Substitutions in a nanobody against a Hyphomicrobiales lipoprotein

The nanobody covered a patch of this Hyphomicrobiales lipoprotein made of a short helix, neighbouring strands and adjoining loops, a surface mixing nonpolar and charged side chains. All structures and outcomes here were computed, and none was measured.

Target: MIRTPLLLCAAAMTLAGCQTPAPQSVLDSQRPPSSSVKRENVDALRGTIKPGYFVKAEISSVVLLDPEKQVYAYCTRTTERANPNWSYIDLTLKQNMIMGVSKNDYRCRDERLRYYDFPELRNMKY

Starting binder: DVQLVESGGGLVQPGGSLRLSCAASESNFIYYYMAWYRQGPGEQRELVAVISTSGRTNYADSVKGRFTISRDNAKNMVYLLMSNLRPEDTAVYYCNRLPFDPWGQGTQVTVSS

Numbering runs sequentially along each chain, with no antibody scheme. Each variant was made from, and compared with, the best design so far, the incumbent.

The first variant combined V50P and R56F in CDR2. Both original residues touched target M97, and R56 formed a salt bridge with target E40. Within the binder, the pair decreased predicted affinity. No reliable pose emerged, and neither substitution could be blamed individually.

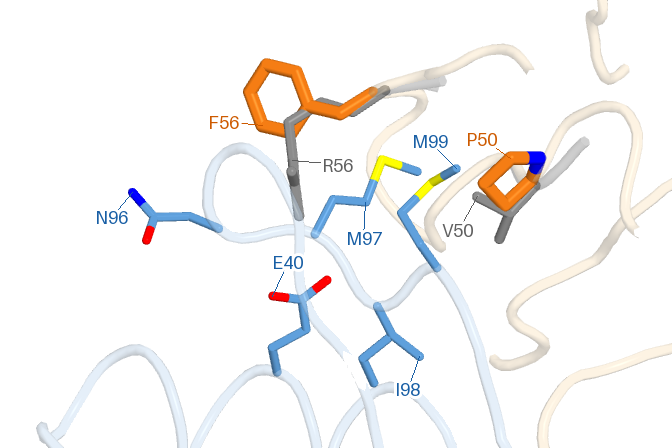
V50P and R56F near target E40 and M97, with old side chains gray, new ones orange and target residues blue. In every panel, a dashed line is a polar contact in that particular model; the description keeps to bonds found in a majority of the models.

L98M altered a CDR3 leucine resting against target V101. The variant showed essentially unchanged predicted binding and was not kept. Methionine touched target I98 instead, apparently trading one nonpolar contact for another.

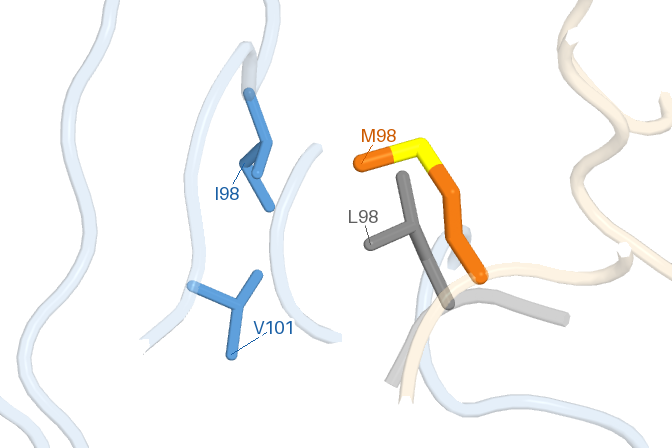
L98M beside target I98 and V101.

N28P and Y31T came together in CDR1, where N28 had no lasting contact and Y31 only grazed target D43 and G47. The pair left predicted affinity far higher, and this became the incumbent. Neither new residue held a contact, although binder T53 now met target D43. A change in loop shape might be responsible, but the contacts did not settle the cause or which substitution mattered.

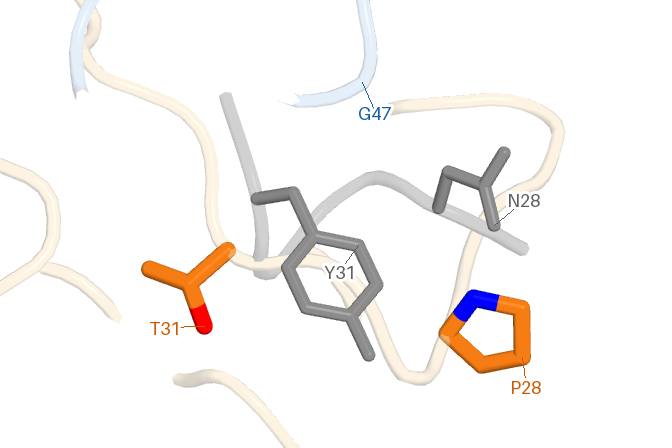
Y31T and N28P, with target G47.

N58V replaced a CDR2 asparagine that hydrogen-bonded to the target's K94 backbone and Q95 while lying against its M97 and M99. The modelled hold loosened greatly. Valine kept only target M97, and binder Y33 and T53 each lost an interaction too. Losing the amide's hydrogen bonds was the likely cause.

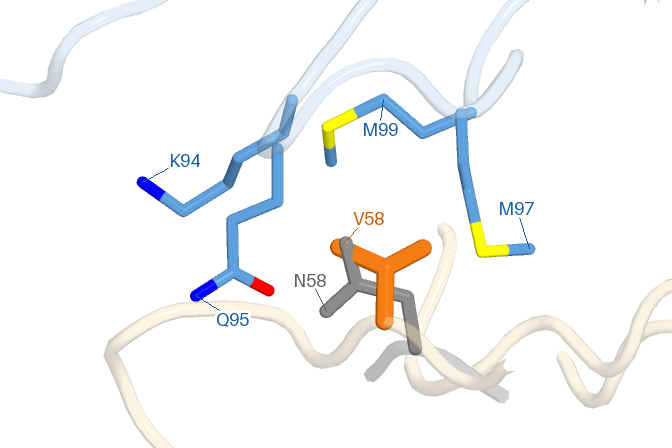
N58V beside target K94, Q95, M97 and M99.

P99L changed a CDR3 proline that contacted target L45 and V101. Predicted affinity turned out higher, and the substitution was carried forward. Leucine kept both contacts and added target A44, probably filling this nonpolar spot more fully. Binder D101 also gained a salt bridge with target K103.

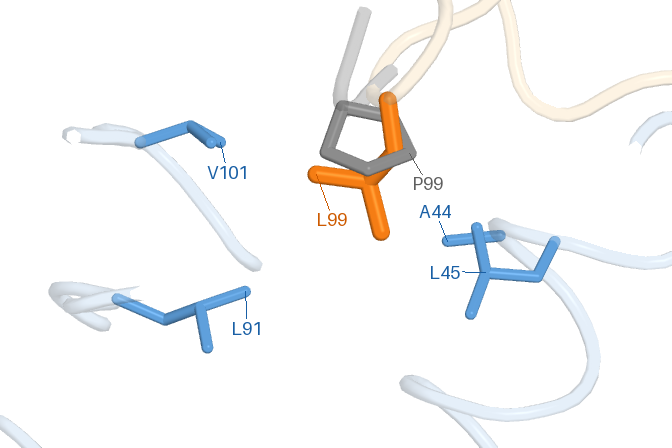
P99L among target A44, L45, L91 and V101.

S52T added a methyl group to a CDR2 serine that just brushed target M97. The change decreased predicted affinity. Threonine lightly touched target E40 and M97, and binder V50 gained contact with that methionine, none of which explained the decline.

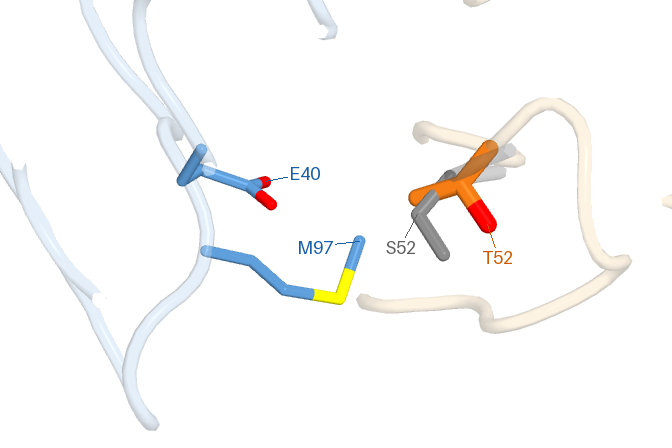
S52T near target E40 and M97.

N58W put tryptophan in place of the asparagine bonded to target K94 and Q95. This variant showed far poorer predicted binding. The ring touched both target methionines, but those hydrogen bonds vanished and the pose shifted. Binder R97 gained a hydrogen bond to target T48, while framework D61 lost its salt bridge with target K94. As with valine, nonpolar contact seemed no substitute for the amide.

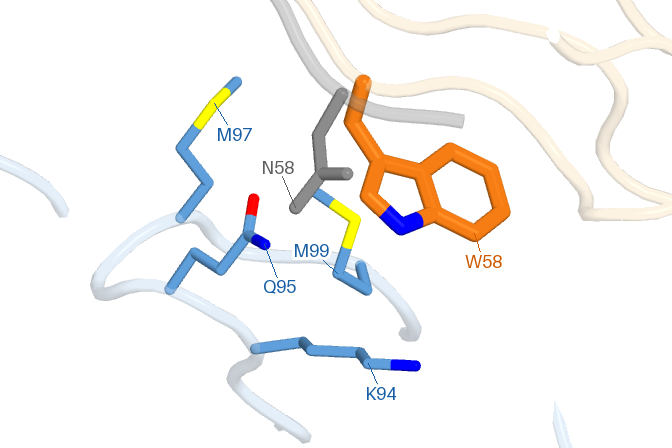
N58W beside target K94, Q95, M97 and M99.

S52I returned to the serine at the edge of target M97. It left predicted affinity about where it was, and the incumbent stayed. Isoleucine settled against the methionine and binder Y32 gained a hydrogen bond to target E40, but binder R56 lost its salt bridge to that glutamate, among other changes. Gains and losses may have cancelled.

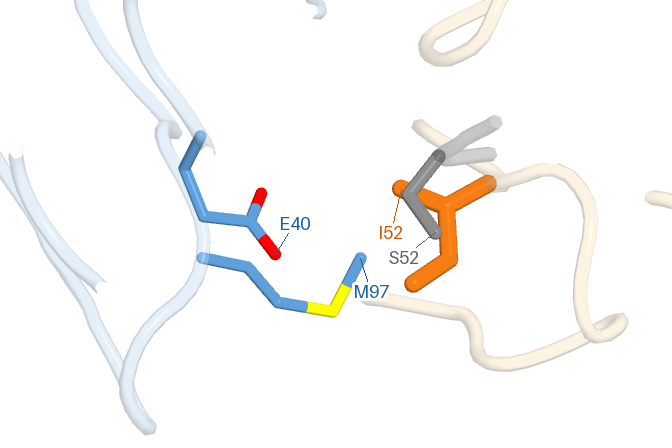
S52I near target E40 and M97.

D101A removed the CDR3 aspartate paired with target K103. The modelled hold loosened. Alanine made no lasting contact, so the salt bridge had presumably been given up for nothing in return.

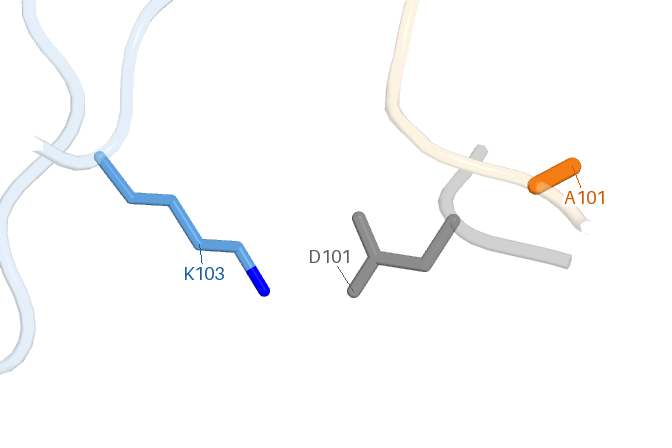
D101A beside target K103.

L98K placed lysine where the binder's leucine lay against target I98 and V101. Predicted affinity turned out far lower, and the complex could not be modelled with confidence. Since methionine had been tolerated, the likely trouble was a charge on this nonpolar surface.

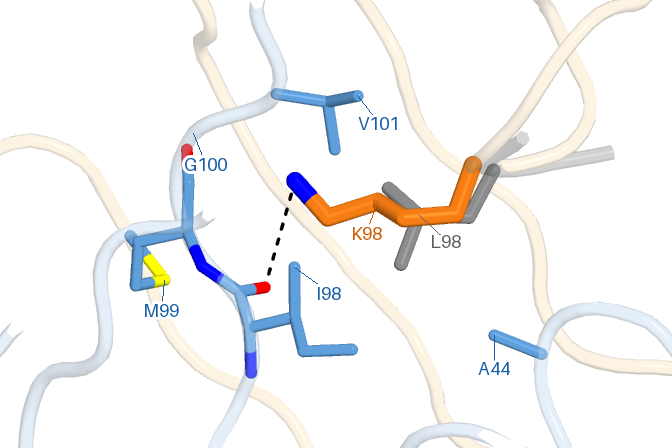
L98K near target A44 and the strand from I98 to V101.

R56Y and D101S together replaced the binder's salt-bridge partners for target E40 and K103, respectively, and R56 had also leaned on target M97. The pair greatly decreased predicted affinity. Tyrosine only skimmed the methionine and serine held no contact. Losing both bridges without compensation was a plausible cause, though their shares could not be separated.

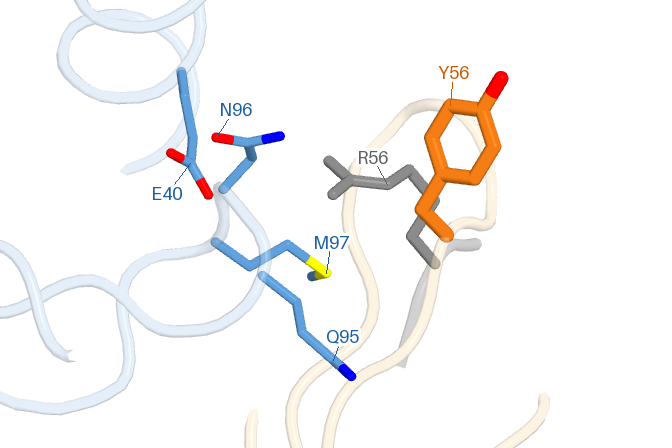
R56Y near target E40, Q95, N96 and M97.

Y33V was paired with R56S. In CDR1, Y33 hydrogen-bonded to target E40 and lay against target E40, D43 and A44, while R56 engaged target E40 and M97. The variant showed far poorer predicted binding. It gave no trustworthy pose, perhaps because both partners of the glutamate disappeared at once.

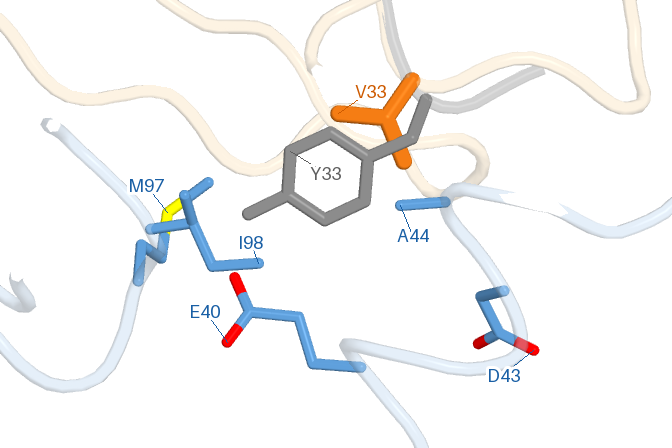
Y33V near target E40, D43, A44, M97 and I98.

S52P put proline at the serine that lightly touched target M97. This left predicted affinity far lower. Proline contacted the methionine, but binder N58 lost its hydrogen bond to target Q95. Because the larger isoleucine had been tolerated, proline's backbone constraint on CDR2 seemed a likelier cause than bulk.

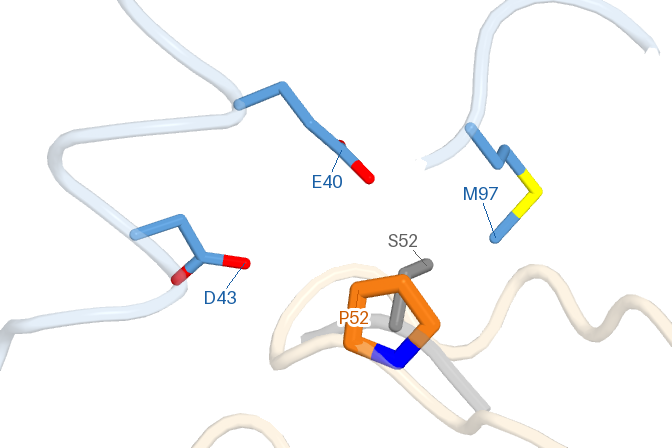
S52P near target E40, D43 and M97.

D101F exchanged the binder's aspartate, still paired with target K103, for an aromatic ring. The modelled hold tightened, and this became the incumbent. Phenylalanine lay against target I89, V101 and K103. Lysine has a long hydrocarbon stem, and covering this largely nonpolar patch probably repaid the lost salt bridge in a way that alanine and serine could not.

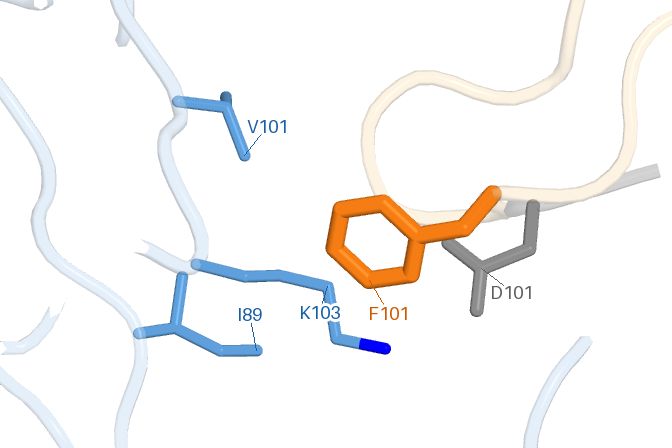
D101F among target I89, V101 and K103.

T53M replaced a CDR2 threonine that nestled against target D43 and hydrogen-bonded to it, with backbone participation. Predicted affinity turned out lower. Methionine touched target D43 and R46 without the hydrogen bonding, and binder I30 lost contact with target G47. The aspartate apparently suited a small polar partner better.

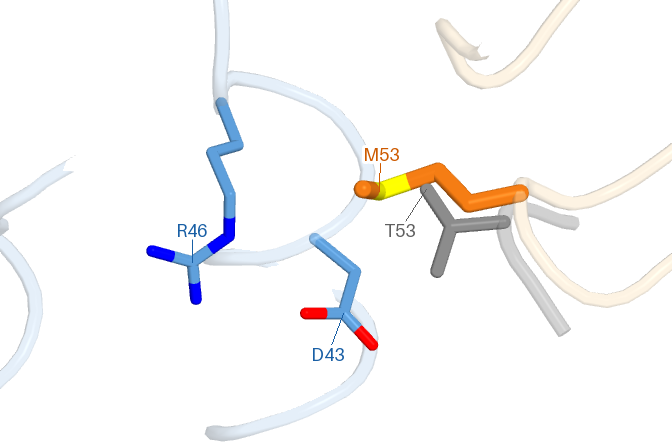
T53M beside target D43 and R46.

Y33F removed just the hydroxyl from the binder tyrosine bonded to target E40. The change greatly decreased predicted affinity. The ring still met target E40, D43 and A44, but the hydrogen bond was gone, as were contacts from binder I30, N58 and L99 to target G47, Q95 and L91, respectively. The hydroxyl probably helped position the wider interface.

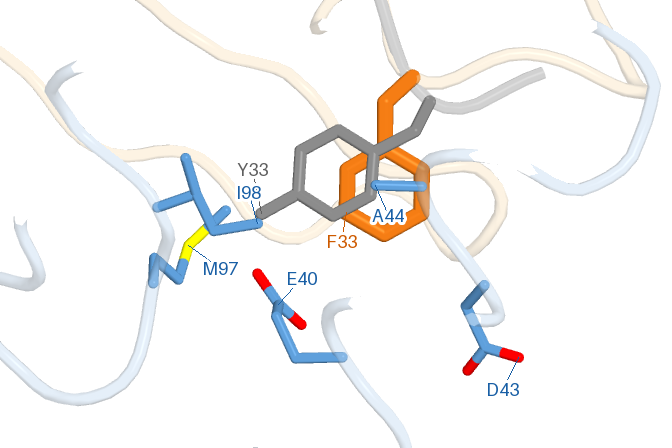
Y33F near target E40, D43, A44, M97 and I98.

L99P restored the original CDR3 proline where leucine now touched target A44, L45, L91 and V101. The variant showed far poorer predicted binding. Proline reached only target L45 and V101, and nearby contacts rearranged, supporting the inference that leucine filled this site better.

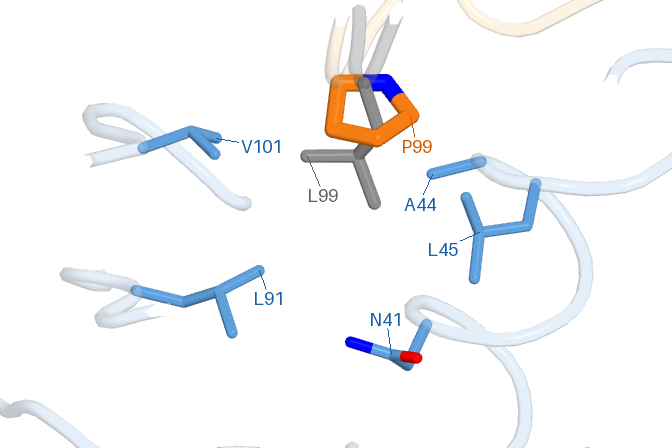
L99P among target N41, A44, L45, L91 and V101.

The best design overall was the D101F variant, which also carried N28P, Y31T and P99L. It had a confidently modelled interface and was predicted to bind far better than the start.

Final binder: DVQLVESGGGLVQPGGSLRLSCAASESPFITYYMAWYRQGPGEQRELVAVISTSGRTNYADSVKGRFTISRDNAKNMVYLLMSNLRPEDTAVYYCNRLLFFPWGQGTQVTVSS

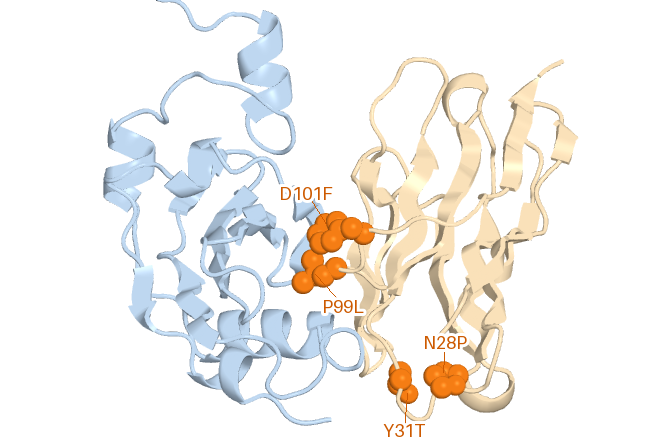
The final complex, with the target pale blue, the binder pale orange and side chains differing from the start as orange spheres.

For this target, the predictions favor specific polar partners from CDR1 and CDR2: tyrosine at binder position 33 for target E40, threonine at 53 for target D43, and asparagine at 58 for the target's K94 backbone and Q95. Arginine at binder 56, also facing target E40, looks worth retaining, although it was never replaced alone. In CDR3 they favor nonpolar side chains: leucine or methionine at 98 by target I98, leucine at 99 against target A44, L45, L91 and V101, and phenylalanine at 101 over target I89, V101 and K103. They also favor binder P28 and T31 as a pair, despite their lack of direct contact. They argue against stripping the hydrogen-bonding groups from binder 33, 53 or 58, and against lysine at 98, proline at 52 or 99, threonine at 52, and a small uncharged residue at 101.